Client: The target is a DUF1825 domain-containing protein: MSFFQSELVRGDIQEMIELQQFCFRSAMNFVLLNDERKLDYIDKLELLIEKQKLFHFRIKLSEDPEAKSVLESMKQGIVMLGATPDMTIEEMFDELLEKVVVMRQQLEAKG

The starting design is an antibody Fv: VH: EVQLVESGGGLVQPGGSLRLSCAASGFPYILYLDTWVRQAPGKGLEWVSVISSGGITNYADSVKGRFTISRHNSKNTLFLQMNSLRAEDTAVYYCARGALYSGMAVWGQGTTVTVSS VL: DIQMTQSPSSLSASVGDRVTITCRASQSVFFFLNWYQQKPGKAPKLLIFAASYRQTGAPSRFSGSGSGTDFTLTISSLQPEDFATYYCQQSLSFPRYTFGQGTKLEIK

Computed backbone of the complex, before any changes:
Amino acid sequence: MSFFQSELVRGDIQEMIELQQFCFRSAMNFVLLNDERKLDYIDKLELLIEKQKLFHFRIKLSEDPEAKSVLESMKQGIVMLGATPDMTIEEMFDELLEKVVVMRQQLEAKG
Amino acid sequence: EVQLVESGGGLVQPGGSLRLSCAASGFPYILYLDTWVRQAPGKGLEWVSVISSGGITNYADSVKGRFTISRHNSKNTLFLQMNSLRAEDTAVYYCARGALYSGMAVWGQGTTVTVSS
Amino acid sequence: DIQMTQSPSSLSASVGDRVTITCRASQSVFFFLNWYQQKPGKAPKLLIFAASYRQTGAPSRFSGSGSGTDFTLTISSLQPEDFATYYCQQSLSFPRYTFGQGTKLEIK
């Protein structure tokens, strides 16, 4: 069974795509959001990062050659999220989640 | 709404230099890519350069070593420094922003660069 | 680099026609394939991302399909404002998110 033909994997991909679109649009209009919607954005961003981390873990464990090929193609993109070359991808996702904590603290401190 | 606005285009002689700017509004998204895409007269779209939210850059082979992308996060401004310009660099230059693995959802109006004697 | 090849390079069609444009990647891009519309003198506009998801504001007559190497953009009933050049773009292989060469859609 191909990794990408799994109904579970395809459902996870769809959720990540929808979250990413929501987060991107919310971030681009962030100044216009009230505090409730800013917190909702931060919650959704945290969820997106957690889902990306889980997806990466699942694809890394797959024995499907297509999954391994796609993982290699994705590596540079994942590093671009703020990692250094010596950081594992898992450490990178954890660092991004810590940035979300700082963002939440900054929003709460202002108001 | 978010807008991207390019500036800095113009007429320049071969071998010359030019710096393009792209002003953006909005809160920095920590999972985004900023790009320069160009379009020569009557031709298709050509990716030129990218900078990620984390500051990692890359370039098309045709411009590597001559062009430098950078960003001032505090001013939310993207730059493209173009050196050693050639006639082949004549194009409309667009800045664009998008999420990782997704399309470029926001585009500027473009700024024209003409390289001729 | 992953090379993107569009077909046809141009086509003529009438208002109301169903139009299909194809895009082929030189190697699998899974579903990381985007479609743009560009009118003369204007910036490109994202229509479809992730092979089949319409961008906010894109009319419902536009649909995308495909995965892996072969992708299709379909316009179900062509409108006067749809005459433009259409580009596909892969967004899997960082850093070179390459574009297809474009398909010009003209009024018959």

How does it sit?

Consultant: The structures and binding outcomes here are computed predictions, not measurements. Numbering runs sequentially along each chain. The Fv lies across a mostly helical surface. Heavy-chain CDR-H1 and CDR-H3 surround target Phe24, and CDR-H2 meets target Met80. Light-chain aromatics cover target Phe4, Ile13 and Ile17, while CDR-L3 rests against target Val70 and Ser73.

Client: What does the first round, heavy-chain Ala99Pro + light-chain Phe94Pro, do?

Consultant: Predicted affinity rises sharply, and this becomes the parent sequence. Heavy-chain Pro99 keeps alanine's contacts with target Gln20 and Phe24. Light-chain Pro94 retains target Gly77 but leaves Met80. Elsewhere, heavy-chain Pro28 gains a backbone hydrogen bond to target Tyr41. The prolines may steady their loops, though neither can be credited separately.

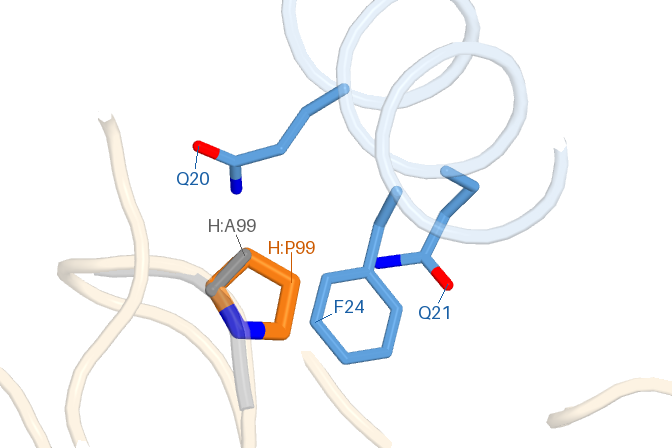
Heavy-chain Ala99Pro near target Gln20, Gln21 and Phe24, with the old side chain gray, the new one orange and target residues blue. In every panel, a dashed line is a polar contact in that particular model; the text counts only contacts that most of the models share.

Client: And heavy-chain Gly98Asp + light-chain Tyr53Leu?

Consultant: The predicted effect is negative, so both are dropped. The pose changes: light-chain residue 53 leaves target Gln14 and Ile17 for Glu95, Leu96 and Lys99. Heavy-chain Gly98 grazes target Phe24, whereas aspartate finds no stable partner. Either the added charge or the lost ring could unsettle the original arrangement.

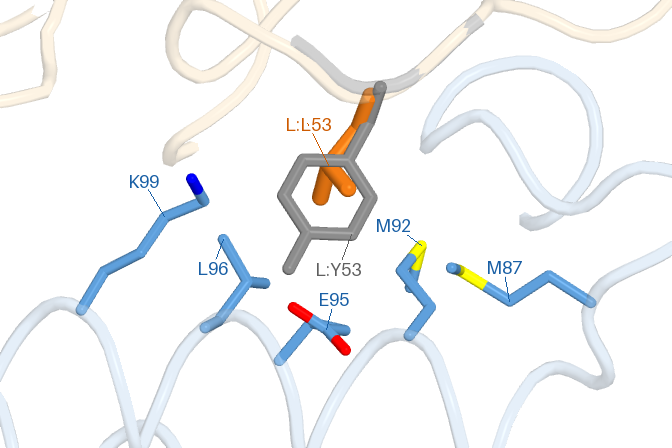
Light-chain Tyr53Leu near target Glu95, Leu96 and Lys99, with the old binder overlaid on the new pose.

Client: What about light-chain Leu92Phe alone?

Consultant: It is a better predicted binder and is carried forward. In the parent sequence, leucine touches target Ser73. Phenylalanine also reaches target Val70, and its backbone hydrogen-bonds to Ser73. Heavy-chain Tyr101 gains a bond to that serine's backbone too. The broader ring probably fits this helix more fully.

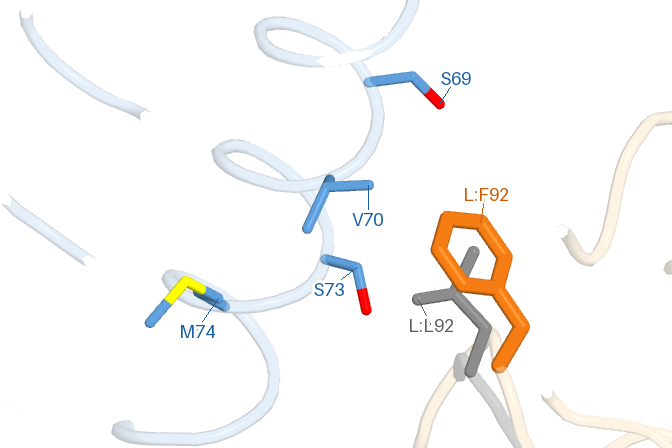
Light-chain Leu92Phe beside target Ser69, Val70, Ser73 and Met74.

Client: How does heavy-chain Pro28Asn + Gly54Ala fare?

Consultant: Predicted affinity increases, and both join the parent sequence. Heavy-chain Asn28 keeps target Phe30 and the backbone bond to Tyr41, but loses proline's packing against Ala27 and Tyr41. Heavy-chain Ala54 settles against target Leu81, which glycine only brushes. A methyl group suits that nonpolar neighbor, but its contribution isn't isolated.

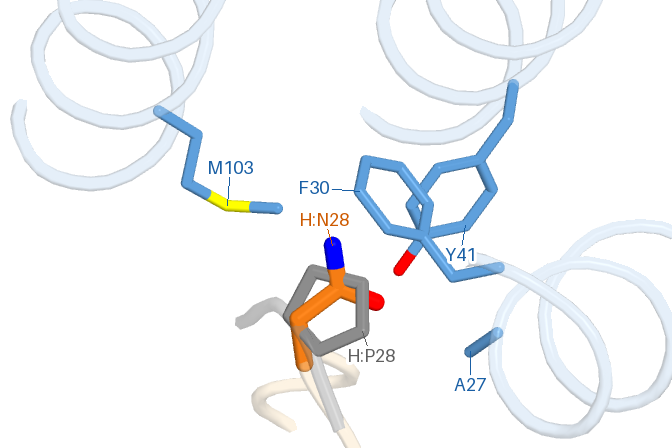
Heavy-chain Pro28Asn with target Ala27, Phe30 and Tyr41.

Client: What happens with heavy-chain Leu31Phe?

Consultant: Predicted affinity holds about steady, so leucine stays. The ring keeps target Leu81 and Leu96 and adds Leu45, Leu48 and Ile49. Meanwhile, heavy-chain Tyr101 loses its hydrogen bond to the target Met74 backbone. More hydrophobic contact brings no evident advantage here.

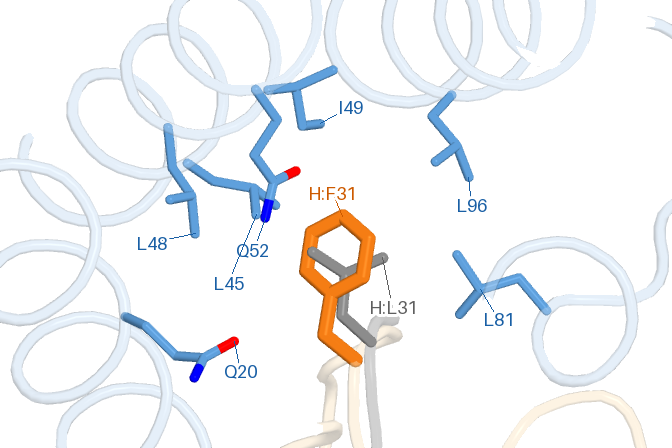
Heavy-chain Leu31Phe among target Leu45, Leu48, Ile49, Leu81 and Leu96.

Client: And heavy-chain Leu31Phe + heavy-chain Ser102Leu + light-chain Ser93Asn?

Consultant: The predicted effect is neutral, and none is kept. The ring makes the same added contacts, heavy-chain Leu102 lies against target Ile17 and Gln20 where serine only skims Gln20, and light-chain residue 93 remains marginal. Heavy-chain Leu100 and Tyr101 lose contacts, possibly offsetting the gains.

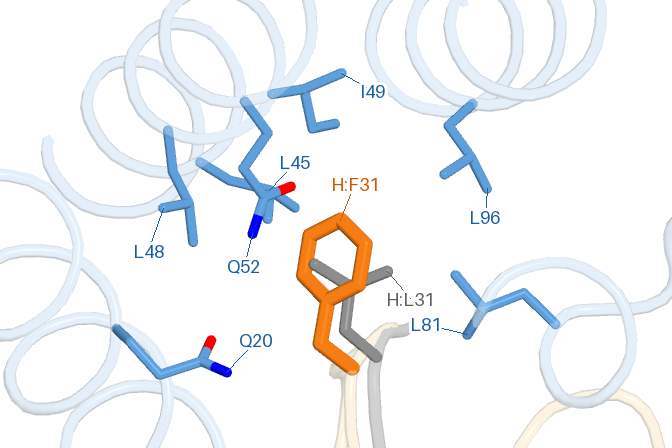
Heavy-chain Leu31Phe with target Gln20, Leu45, Leu81 and Leu96.

Client: Light-chain Ser93Asn by itself?

Consultant: Predicted binding is essentially unchanged, and the parent sequence stands. Serine hardly reaches target Gln76, and asparagine has no lasting contact, suggesting that this position contributes little directly.

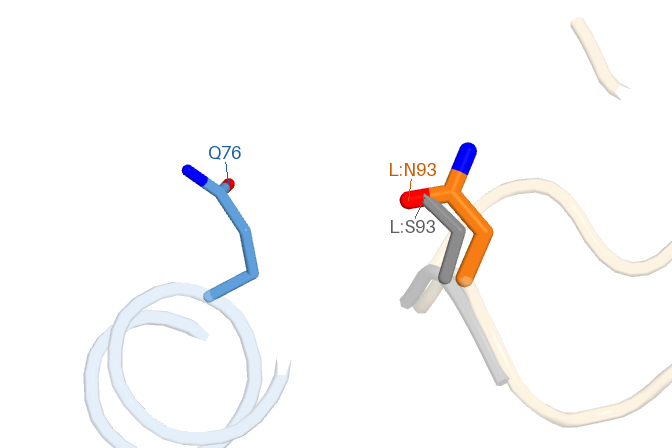
Light-chain Ser93Asn with target Gln76.

Client: What of heavy-chain Leu31Phe + light-chain Gln55Glu?

Consultant: It is a comparable predicted binder and isn't adopted. Light-chain Glu55 turns a faint contact with target Gln21 into a hydrogen bond and forms a salt bridge with target Arg25. The ring repeats its added contacts, while heavy-chain Tyr101 loses its bond to target Met74. The new polar pairings may only repay the cost of shedding water.

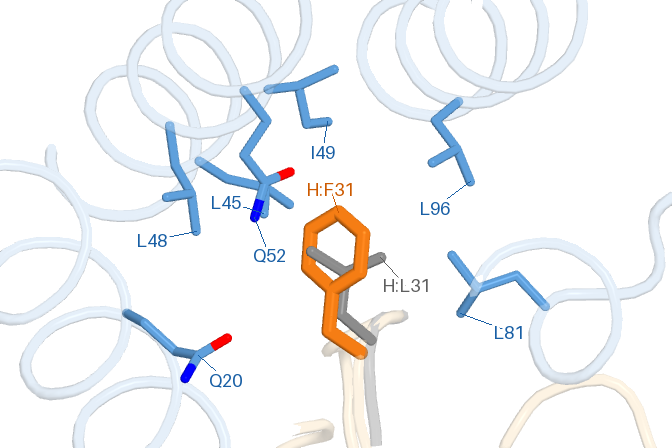
Heavy-chain Leu31Phe beside target Leu45, Leu48, Ile49 and Leu96.

Client: And heavy-chain Leu31Phe + Ser53Asn?

Consultant: Predicted affinity stays level, so neither is retained. The ring reaches the same target cluster, and heavy-chain Asn53 loses serine's slight touch on target Leu81. Heavy-chain Tyr101 keeps its bond this time, so losing it cannot fully explain why the ring brings no gain. Leucine may simply suffice.

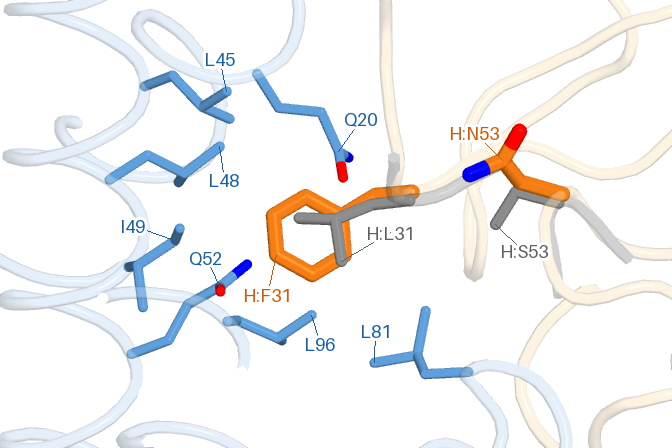
Heavy-chain Leu31Phe + Ser53Asn with target Leu45, Ile49, Leu81 and Leu96.

Client: How about light-chain Phe30Val + Gln55Glu + Ser93Gln?

Consultant: This is predicted to bind more tightly and becomes the parent sequence. Light-chain Val30 keeps target Phe4, Glu66 and Val70 but gives up Ser69, which light-chain Phe92 picks up. Light-chain Glu55, like glutamine, only grazes target Gln21, and light-chain Gln93 loses the faint contact with target Gln76. These contacts don't clearly explain the gain or single out an edit.

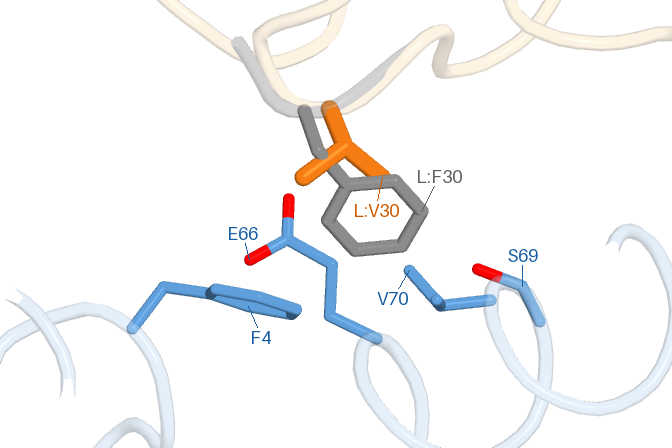
Light-chain Phe30Val with target Phe4, Glu66, Ser69 and Val70.

Client: What does heavy-chain Asn28Ile + light-chain Ala50Asp do?

Consultant: Predicted affinity hardly moves, and both are set aside. Heavy-chain Ile28 retains target Phe30 and the backbone bond to Tyr41, though not the one to Ala27. Light-chain residue 50 scarcely meets target Ile17 in either form, which may be why a charge is tolerated.

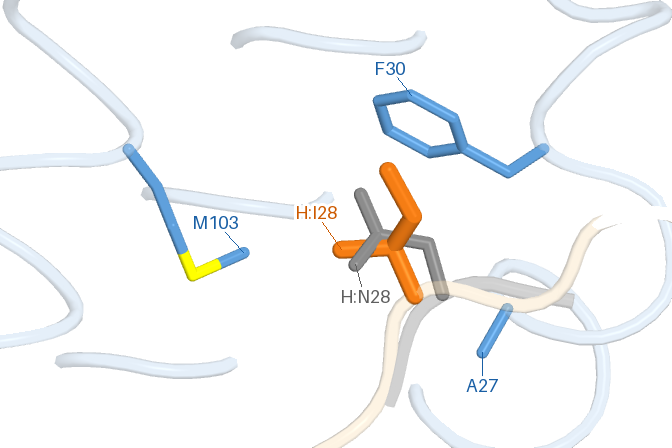
Heavy-chain Asn28Ile near target Ala27, Phe30 and Met103.

Client: And heavy-chain Asn28Thr + light-chain Phe92Leu?

Consultant: Predicted affinity falls, so the parent sequence stays. Heavy-chain Thr28 still touches target Phe30 but loses the backbone bonds to Ala27 and Tyr41. Light-chain Leu92 loses target Ser69 and its backbone bond to Ser73. Undoing the earlier favorable edit plausibly contributes, although threonine may share the cost.

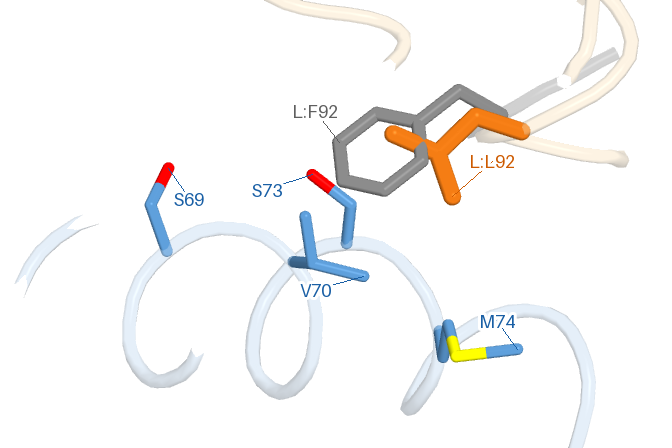
Light-chain Phe92Leu beside target Ser69, Val70, Ser73 and Met74.

Client: What about heavy-chain Ser52Val + Ala105Tyr?

Consultant: That is a poorer predicted binder and is discarded. Heavy-chain Val52 touches target Met80 but lacks the hydroxyl that bonds to its backbone. Heavy-chain Tyr105 keeps target Phe24 and adds Gln21. The missing bond or extra bulk at either site could be responsible.

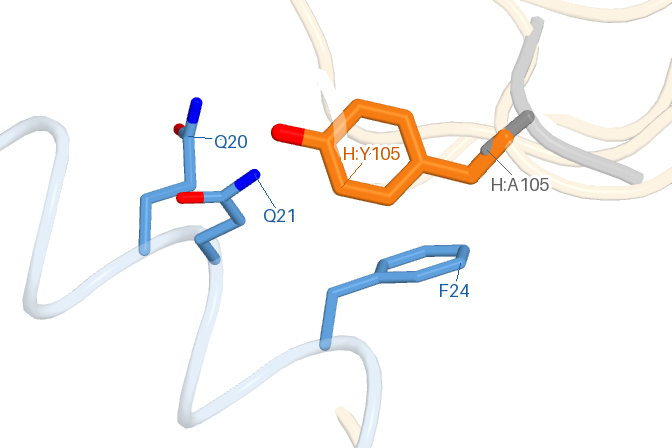
Heavy-chain Ala105Tyr with target Gln20, Gln21 and Phe24.

Client: Heavy-chain Ser52Gly + light-chain Phe49Tyr?

Consultant: The predicted effect is negligible, and neither is kept. Light-chain Tyr49 covers target Ile17 and Gln21 as phenylalanine does. Heavy-chain Gly52 loses the hydrogen bond and most contact with target Met80. Unless tyrosine compensates, that bond seems dispensable, pointing toward bulk as the previous round's problem.

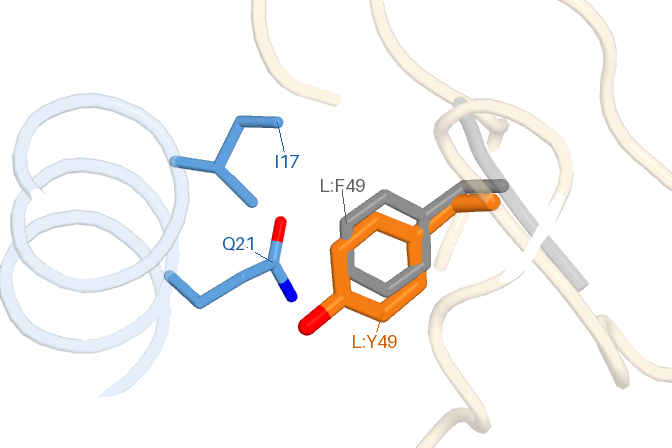
Light-chain Phe49Tyr near target Ile17 and Gln21.

Client: And heavy-chain Gly26Glu + light-chain Phe49Asp?

Consultant: Predicted affinity is about the same, leaving the parent sequence in place. Heavy-chain Glu26 rests against target Phe30, replacing glycine's glancing contacts. Light-chain Asp49 gives up target Ile17 and Gln21 and only brushes Gln20. The changes may cancel, or both may matter little.

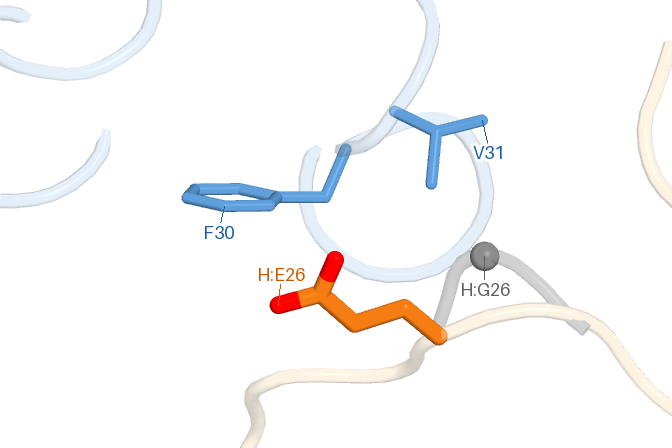
Heavy-chain Gly26Glu beside target Phe30 and Val31.

Client: Which design comes out best overall?

Consultant: The one carrying heavy-chain Pro28Asn + Gly54Ala + Ala99Pro and light-chain Phe30Val + Gln55Glu + Leu92Phe + Ser93Gln + Phe94Pro. It is a far better predicted binder than the start, with a confidently modelled interface.

Its sequence is: VH: EVQLVESGGGLVQPGGSLRLSCAASGFNYILYLDTWVRQAPGKGLEWVSVISSAGITNYADSVKGRFTISRHNSKNTLFLQMNSLRAEDTAVYYCARGPLYSGMAVWGQGTTVTVSS VL: DIQMTQSPSSLSASVGDRVTITCRASQSVVFFLNWYQQKPGKAPKLLIFAASYRETGAPSRFSGSGSGTDFTLTISSLQPEDFATYYCQQSFQPPRYTFGQGTKLEIK

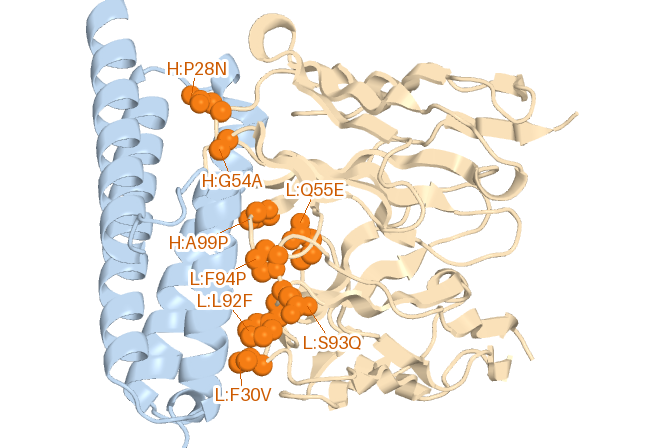
The whole final complex, with the target pale blue, the binder pale orange and side chains that differ from the start as orange spheres.

Client: So what does this target want from a binder?

Consultant: The predictions favor nonpolar cover for its helices, supported by backbone hydrogen bonds. Heavy-chain Phe27, Tyr29 and Pro99 surround target Phe24, heavy-chain Ala54 and Ile56 meet target Leu81 and Met80, and light-chain aromatics cover target Ile13 and Ile17. Around target Ser73, heavy-chain Tyr101 supplies hydrogen bonds alongside light-chain Phe92, the only individually isolated gain.

Prolines at heavy-chain 99 and light-chain 94 are strongly favored as a pair. Heavy-chain Asn28 and Ala54 are favored together, as are light-chain Val30, Glu55 and Gln93. Leucine appears sufficient at heavy-chain 31.

The predictions disfavor a charge at heavy-chain 98 combined with losing the light-chain Tyr53 ring, threonine at heavy-chain 28 combined with leucine at light-chain 92, and enlarging heavy-chain 52 and 105 together. Added contacts alone do not reliably raise predicted affinity.